# Nanobody design against an HTH arsR-type domain-containing protein

Target, a bacterial HTH arsR-type domain-containing protein: MEVKVSSSPFGGRTRTRALLALRLLGESYPRELARLLEAPLSGVQKALASLERDGLVAARSLGRTRVFRIEPRYFAFDALQRFLERLAEPEADLRARVAALRRRPRRTGKPL

Starting nanobody, numbered sequentially along the chain: QVQLQESGGGLVQAGDSLRLSCAASGRTSSIGITGWFRQAPGKEREFVAGIERILGITHYADFVKGRFTISRDNVKNTVYLQMNSLKPEDTAVYYCAAMILNYNPDRPSYYDYWGQGTQVTVSS

Predicted complex (target, then binder):
């Protein structure tokens, strides 16, 4: 008997992978996420807007860019963080791409 | 929900080494980054080093210059700061801090939980 484990428990692969990337990065903006996830920018923007409506991510302005993070006021924030950590374990490519990105200097004036 | 306790401080001579420990308890799997800060009398609290829980990526202030090494043991929920080649200007109270999200590690205002600090004194 073979059981497949879904890797998209948040409704879609892009939604799920955006959350995983934000868990690993802390913050990100749509264009960075699109490059990281190798996904169309419009798909990432749609996923982020949907996640924001659901209260799973929050956005702030940094200059002319909207920067997203996992919503710290989410009622089950601690459980969400642990679940995302667990989901990220088999994502070797994503983890490697995030690690490479975090070792590089960010754009002038931006923290990690 | 997270408690931090520093240990390992003390009085040493210039050139000596010390290892500081930061033991975390409570909801420790929620931690994104653990950092070390220091504060000398009359000075502002400044970033020393930070480590990311999941990826193990390390961050260091420029003044460290390879003298200090941060590491973690997620099984023991402990973060260490190995401080080598200590100088009198390293004299300070050293604080452990934890950030739930993986924001910029050098900003004290991003850290949600703080230890009480441990004194490190380096005589010339």
């Amino acid at each position: 008997m073979e059981v497949k484990v879904s890797s998209s428990p948040f409704g879609g692969r892009t939604r799920t992978r955006a959350l995983l990337a934000l868990r690993l990065l802390g913050e990100s903006y749509p264009r960075e996420l699109a490059r990281l996830l190798e996904a169309p920018l419009s798909g990432v923007q749609k996923a982020l807007a949907s996640l924001e409506r659901d209260g799973l991510v929050a956005a702030r302005s940094l200059g002319r860019t909207r920067v997203f993070r996992i919503e710290p006021r989410y009622f089950a924030f601690d459980a969400l963080q642990r679940f995302l950590e667990r989901l990220a374990e088999p994502e070797a490519d994503l983890r490697a791409r995030v690690a490479a990105l975090r070792r590089r200097p960010r754009r002038t004036g931006k923290p990690l | 929900q997270v408690q931090l306790q520093e240990s390992g401080g003390g009085l040493v001579q210039a050139g000596d080494s010390l290892r500081l420990s930061c033991a975390a308890s409570g909801r420790t799997s929620s931690i994104g980054i653990t950092g070390w800060f220091r504060q000398a009398p009359g000075k502002e609290r400044e970033f020393v080093a930070g480590i990311e829980r999941i990826l193990g990526i390390t961050h260091y202030a420029d003044f460290v210059k390879g003298r200090f090494t941060i590491s973690r043991d997620n099984v023991k929920n402990t973060v260490y700061l190995q401080m080598n080649s200590l100088k009198p200007e390293d004299t300070a109270v050293y604080y452990c801090a934890a950030m739930i999200l993986n924001y910029n590690p050098d900003r004290p205002s991003y850290y949600d939980y703080w230890g009480q600090g441990t004194q490190v004194t380096v005589s010339s």

All structures and binding outcomes here are computed predictions, not laboratory measurements.

## The CDR2 and CDR3 side chains

The first candidate is I54L+Y103P. Binder I54, in CDR2, rests against target R23, L24 and E85, while Y103, in CDR3, touches target E27 and hydrogen-bonds to R69. Engagement with the target is predicted to fade, so the starting design remains the current lead. The variant cannot be placed reliably. Proline cannot supply tyrosine's hydrogen bond and may distort the loop, though either substitution could be responsible.

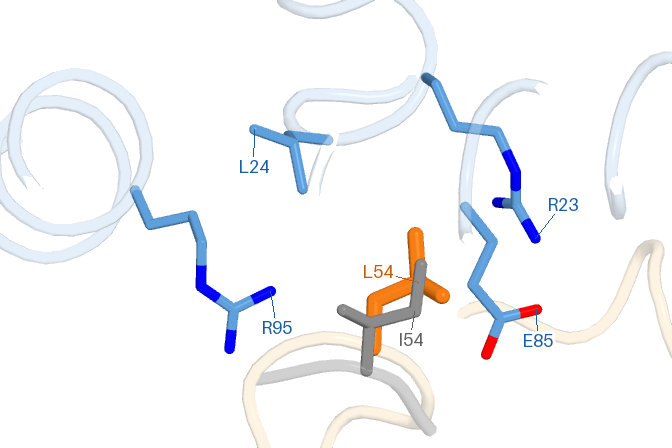
I54L beside target R23, L24, E85 and R95, with the old side chain gray, the new one orange and target residues blue. In every panel, a dashed line is a polar contact in that particular model; only those that persist from model to model count as bonds in the text.

I57L+L101A changes binder residues that touch target A99 and R69, respectively. Predicted binding deteriorates against the current lead, and no dependable pose emerges. Alanine may be too short to reach R69, but its effect cannot be separated from the altered branching at 57.

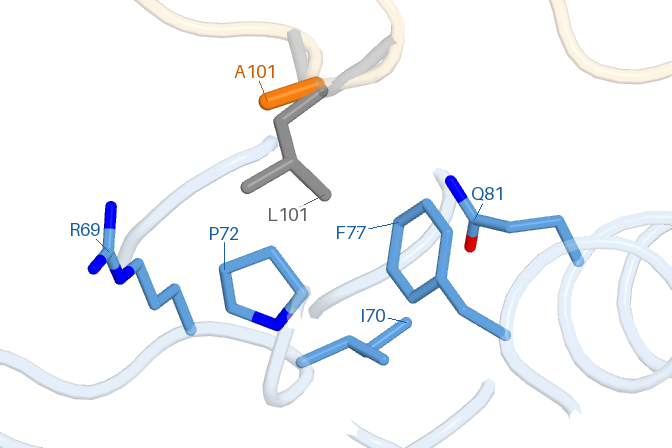
L101A laid onto the earlier pose, with target R69, I70, P72, F77 and Q81.

L101F alone replaces the CDR3 leucine that lies against target R69. The mutant is expected to bind more avidly than the current lead, and takes its place. F101 keeps that contact and adds target G26, P72 and F77. Its broad ring probably fills a largely nonpolar patch that leucine only partly covers.

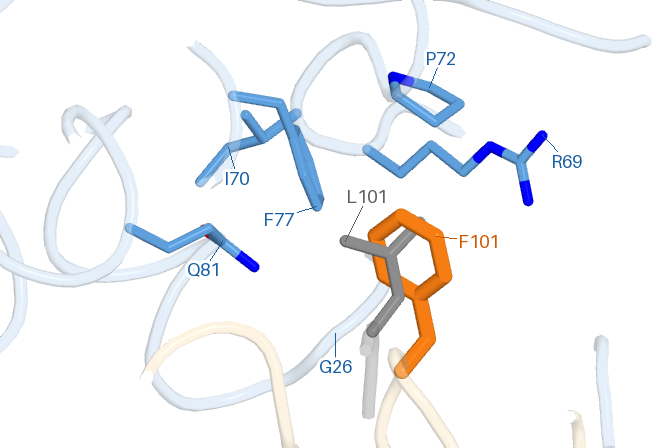
L101F among target G26, R69, I70, P72, F77 and Q81.

S30A+I54F alters a CDR1 serine hydrogen-bonded to target D78 and the isoleucine against target R23, L24 and E85. If the pair goes in, the current lead is predicted to remain the better binder. A30 touches target F77 without the D78 bonds, while F54 leaves target R23 and extends to A88, E89 and R95. The ring may fit poorly despite its reach, although it is not tested alone.

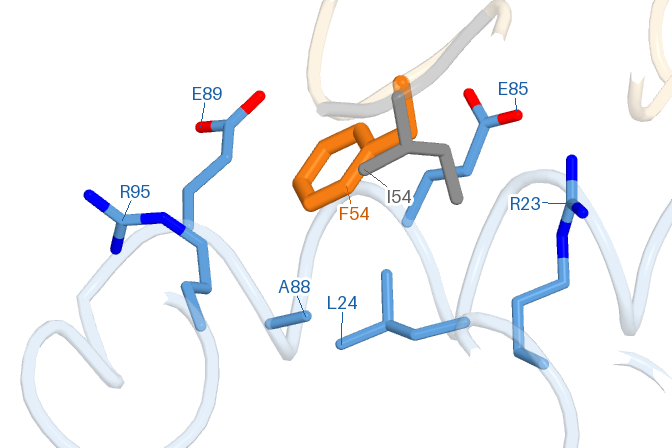
I54F with target R23, L24, E85, A88, E89 and R95.

## Around target F77, D78 and E27

I100V shortens the CDR3 residue resting on target F77. Carrying it, the nanobody is modelled to bind about like the current lead, and the substitution is not kept. Valine still reaches F77, and binder N102 picks up target L25. Isoleucine's extra carbon appears dispensable.

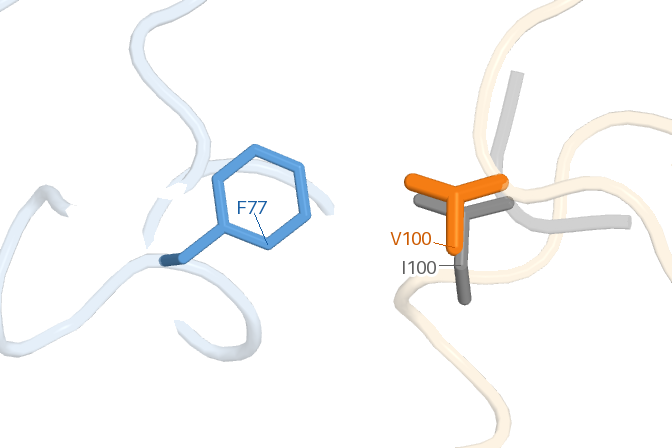
I100V beside target F77.

S29G+I100V+S109E combines that shortening with changes at binder S29, which touches target R82 and bonds through its backbone to R23, and binder S109, which has no lasting contact. Predicted engagement intensifies, making this the current lead. G29 adds a backbone hydrogen bond to target D78, V100 retains target F77, and binder Y110 meets target P111. E109 makes no stable contact. Glycine may let CDR1 settle closer, or glutamate may complement this arginine-rich target from a distance.

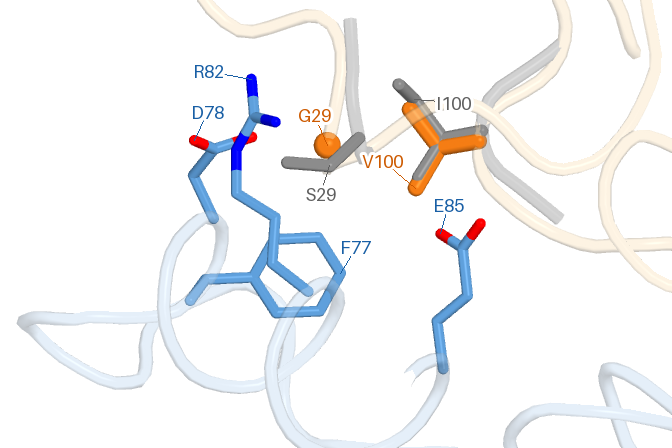
S29G+I100V with target F77, D78, R82 and E85.

In I31V+Y103R, the outgoing CDR1 isoleucine has a backbone bond to target R23, and the tyrosine contacts target E27 and R69. Computed binding improves over the current lead, and both substitutions carry forward. Binder R103 forms a salt bridge with target E27 and a backbone bond to target R102, though it sits near the positive target R60. V31 only grazes R23, binder N102 loses its backbone bond to target R102, and Y110 leaves target P111. The new charge pair plausibly outweighs these losses.

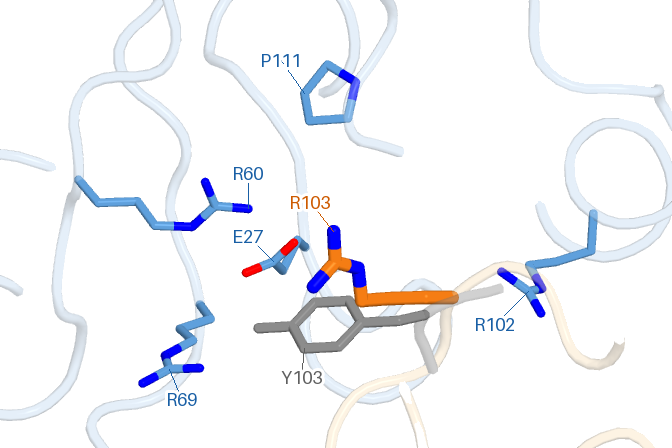
Y103R with target E27, R60, R69, R102 and P111.

I57L+F101L replaces the isoleucine against target A99 and R102 and the ring against target R69, I70, P72 and F77. This mutant is expected to bind less avidly than the current lead. L57 trades target A99 for target R103, and L101 touches target G26, E27 and R69. Binder S30 also loses a bond to target D78, and binder R53 nears the like-charged target R82. Uncovering P72 and F77 is a likely cost, given the earlier L101F result.

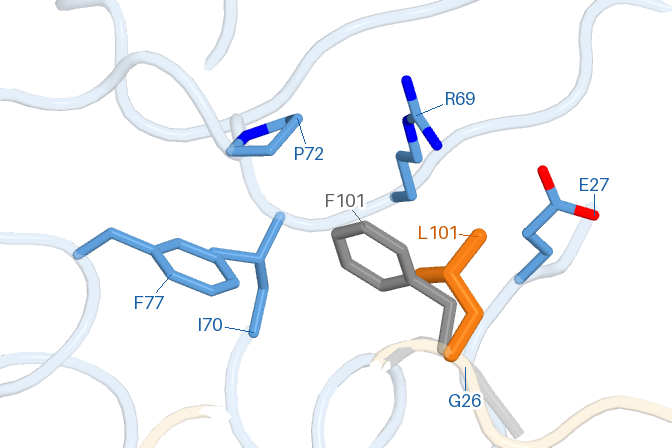
F101L with target G26, E27, R69, I70, P72 and F77.

V100W puts tryptophan in place of the valine touching target F77. With this change, the current lead is predicted to stay the better binder. W100 reaches target P72 as well as F77. Binder F101 already covers both, so the large indole may crowd an occupied surface.

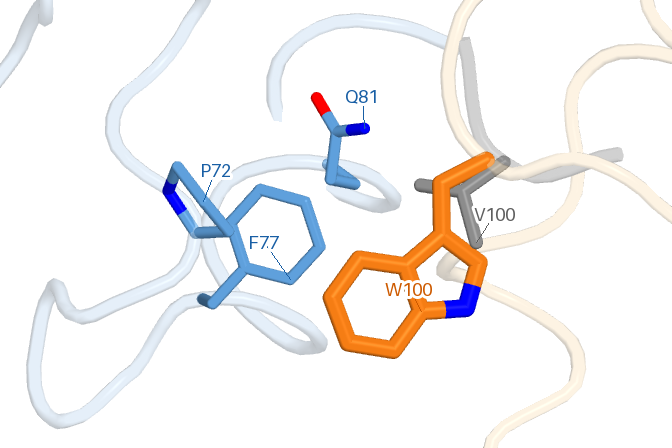
V100W beside target P72, F77 and Q81.

## The target L24 surface and the CDR1 edge

S30R+L55D+N102F spans all three loops. Binder S30 contacts target F77 and D78, L55 nestles among target L24, R95, V98 and A99, and N102 hydrogen-bonds to the target L24 backbone. Carrying these substitutions, the nanobody is predicted to bind far worse than the current lead. Its placement is uncertain. Burying a charge at 55, removing a polar bond at 102 and adding bulk at 30 are all plausible causes.

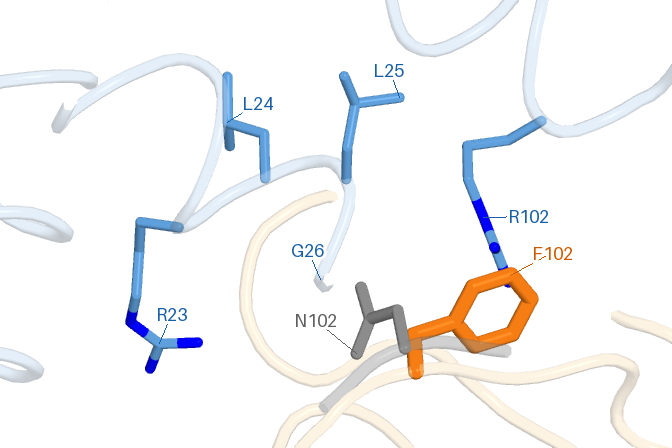
N102F laid onto the earlier pose, with target R23, L24, L25, G26 and R102.

R27Y+I33W introduces aromatics into CDR1, where R27 lies against target D78 and I33 just brushes target R102. Modelled engagement fades sharply relative to the current lead. There is no trustworthy pose to explain why, though tryptophan may be too large for position 33.

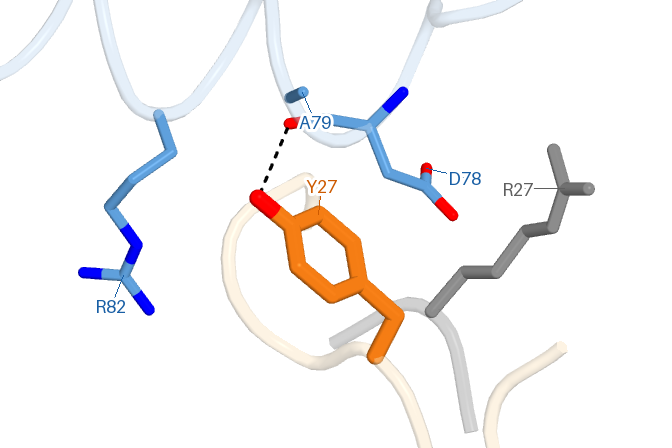
R27Y near target D78, A79 and R82.

I54Y changes only the CDR2 residue that touches target R23, L24 and E85 and has a backbone bond to R95. Predicted binding falls far below that of the current lead, with no reliable placement. Together with the candidate containing I54F, this suggests a site too tight for an aromatic ring.

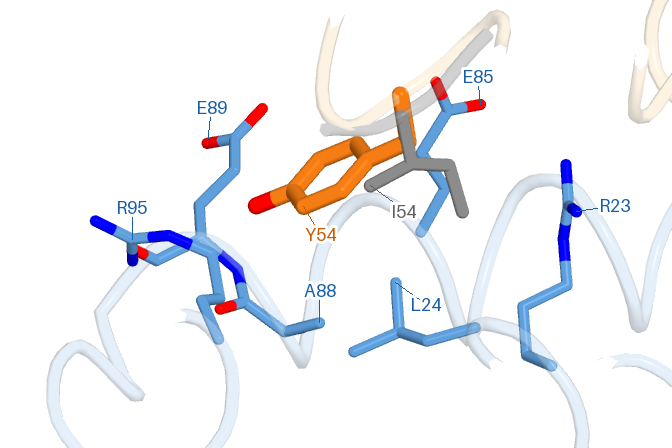
I54Y with target R23, L24, E85, A88, E89 and R95.

E52W+N102W replaces the CDR2 glutamate salt-bridged to target R102 and the asparagine bonded to the target L24 backbone. The mutant is expected to bind far less avidly than the current lead. No convincing complex emerges. Tryptophan offers neither a negative charge nor a compact amide, so lost polar pairing and crowding may both contribute.

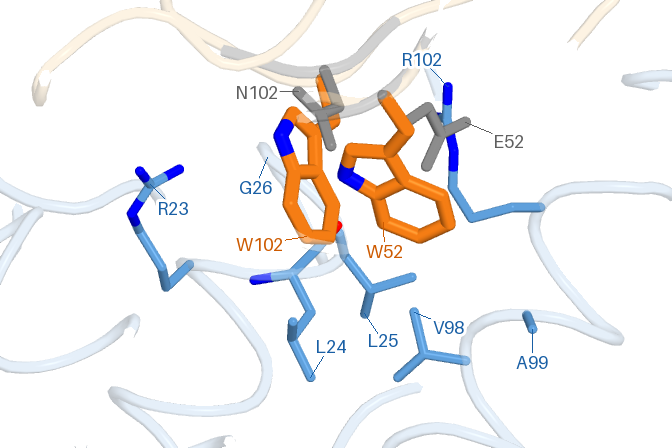
E52W+N102W laid onto the earlier pose, with target R23, L24, V98, A99 and R102.

R27L+S30N+F101L alters the binder's R27 and S30, both against target D78, and its ring on the patch around target P72 and F77. If all three go in, the current lead is predicted to be much the better binder. The pose shifts: L27 has no lasting partner, N30 meets target L62, and L101 meets target E27 and V67. CDR2 loses packing against target E85, V98 and A99. Changing CDR1 and CDR3 together probably loosens the contacts that orient the nanobody.

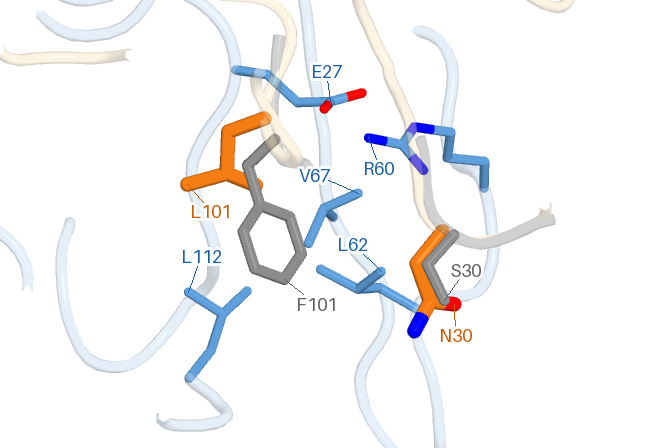
S30N+F101L with the old binder laid onto the new pose, near target E27, R60, L62 and V67.

S30A by itself removes the hydroxyl from a serine that touches target F77 and bonds to D78 through both side chain and backbone. Carrying it, the nanobody is modelled to bind much like the current lead, which keeps serine. A30 preserves the F77 contact and the backbone bond. The hydroxyl thus seems optional, pointing to I54F as the likelier liability in S30A+I54F.

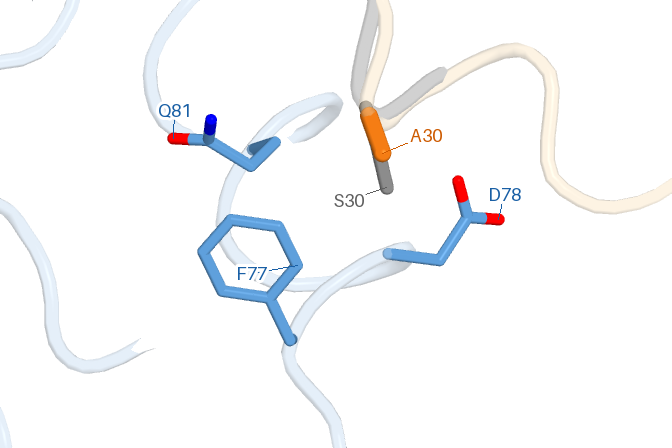
S30A beside target F77, D78 and Q81.

## Target R102 and the CDR3 contacts

I33A+E52D shortens two binder residues at target R102: I33 skims it, and E52 lies along it and forms a salt bridge. Engagement is predicted to intensify, and this candidate becomes the current lead. D52 keeps the bridge, while A33 has no persistent contact. Binder H59 and N104 gain hydrogen bonds to the backbone of target R102 and R106, respectively. Binder V31 gains a backbone bond to target R23, and S30 loses its side-chain bond to target D78. Smaller residues may let this target segment approach more closely, though neither substitution is isolated.

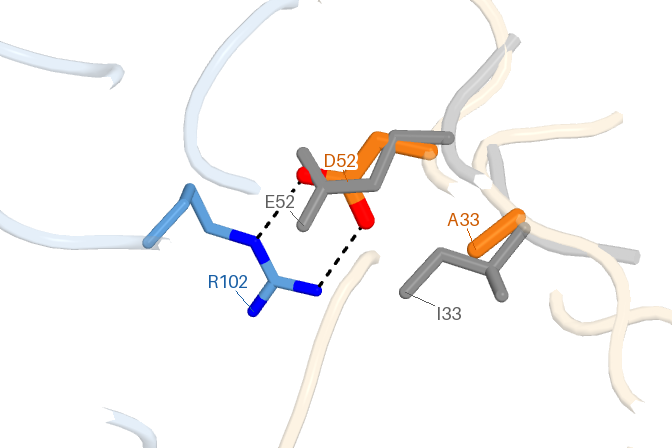
I33A+E52D beside target R102.

R27H+V100W changes the binder residues resting on target D78 and F77, respectively. Computed binding deteriorates greatly against the current lead. H27 still touches D78, while W100 meets target P72 instead of F77. Tryptophan was already unfavorable alone, but the contacts do not settle whether histidine or the changed background deepens the loss.

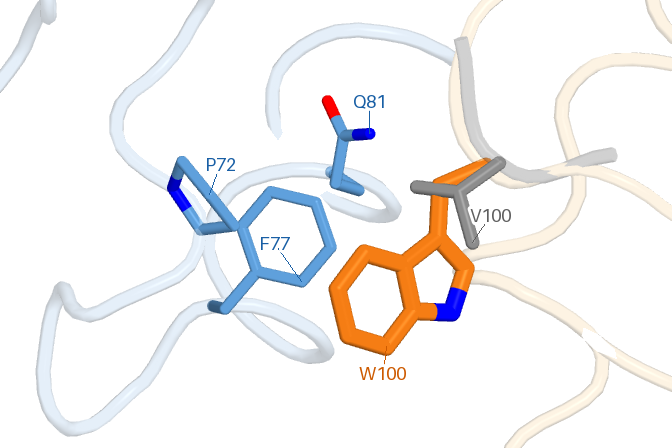
V100W with target P72, F77 and Q81.

R103V replaces the binder arginine that pairs with target E27 and bonds through its backbone to target R102. The mutant is expected to bind less avidly than the current lead. Valine touches E27 but cannot pair with its charge. Binder N102 gains a backbone bond to target R102, while the H59 and N104 bonds disappear. Arginine's interactions appear worth its proximity to target R60.

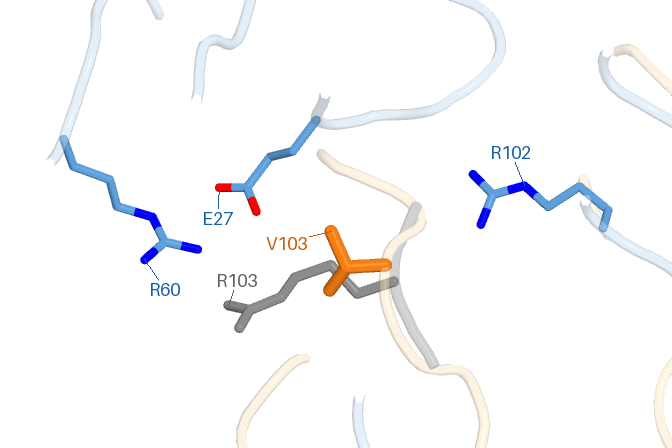
R103V with target E27, R60 and R102.

G29S+D52E+F101L restores starting residues where G29 bonds to target R23 and D78, D52 pairs with target R102, and F101 covers target G26, R69, I70, P72 and F77. Carrying the three, the nanobody is predicted to bind far worse than the current lead. It cannot be positioned with confidence. Each reverses all or part of an earlier gain, so the costs may accumulate.

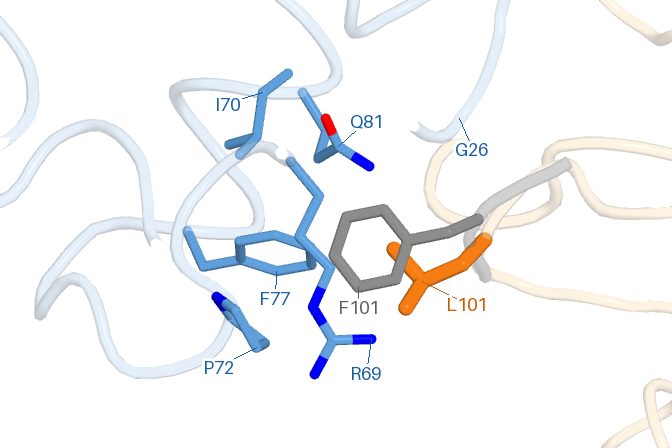
F101L among target G26, R69, I70, P72, F77 and Q81.

## The whole interface

The best design overall carries S29G+I31V+I33A+E52D+I100V+L101F+Y103R+S109E. It is predicted to bind far better than the starting nanobody, with a confidently modelled interface.

Final sequence: QVQLQESGGGLVQAGDSLRLSCAASGRTGSVGATGWFRQAPGKEREFVAGIDRILGITHYADFVKGRFTISRDNVKNTVYLQMNSLKPEDTAVYYCAAMVFNRNPDRPEYYDYWGQGTQVTVSS

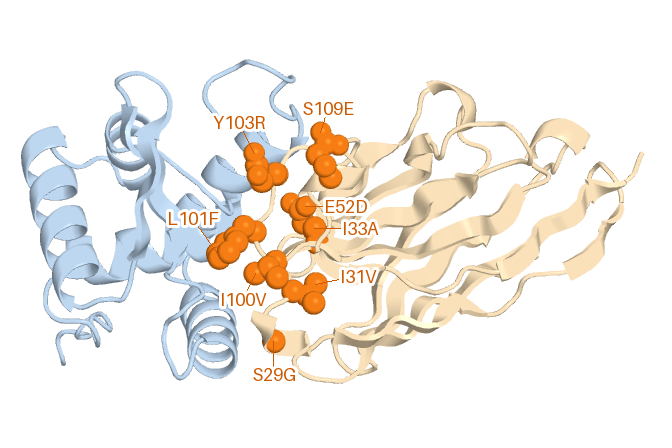
The final complex, with the target pale blue, the binder pale orange and side chains that differ from the start as orange spheres.

In CDR3, the predictions favor phenylalanine at 101 over the target's P72 and F77 patch, and arginine at 103 opposite target E27. Single substitutions support both choices. Binder position 100 suits valine or isoleucine, and 102 appears to suit a small polar residue that can bond to the target L24 backbone.

In CDR2, they favor aliphatic side chains at 54, 55 and 57 against the target helices bearing L24, E85 and A99, and an acid at 52 facing target R102, preferably aspartate alongside alanine at binder 33. CDR1 holds target R23 and D78 largely through its backbone, with glycine at 29 and either serine or alanine at 30. Apart from positions 30 and 54, these preferences rest on combined substitutions.

The predictions most directly disfavor tyrosine at binder 54, tryptophan at 100 and valine at 103. With less certainty, they also argue against a smaller residue at 101, a charge at 55, aromatics at 33, 52 or 102, and replacing binder R27. Added aromatic bulk is favored only at 101; elsewhere, the modelled target prefers compact packing and intact salt bridges.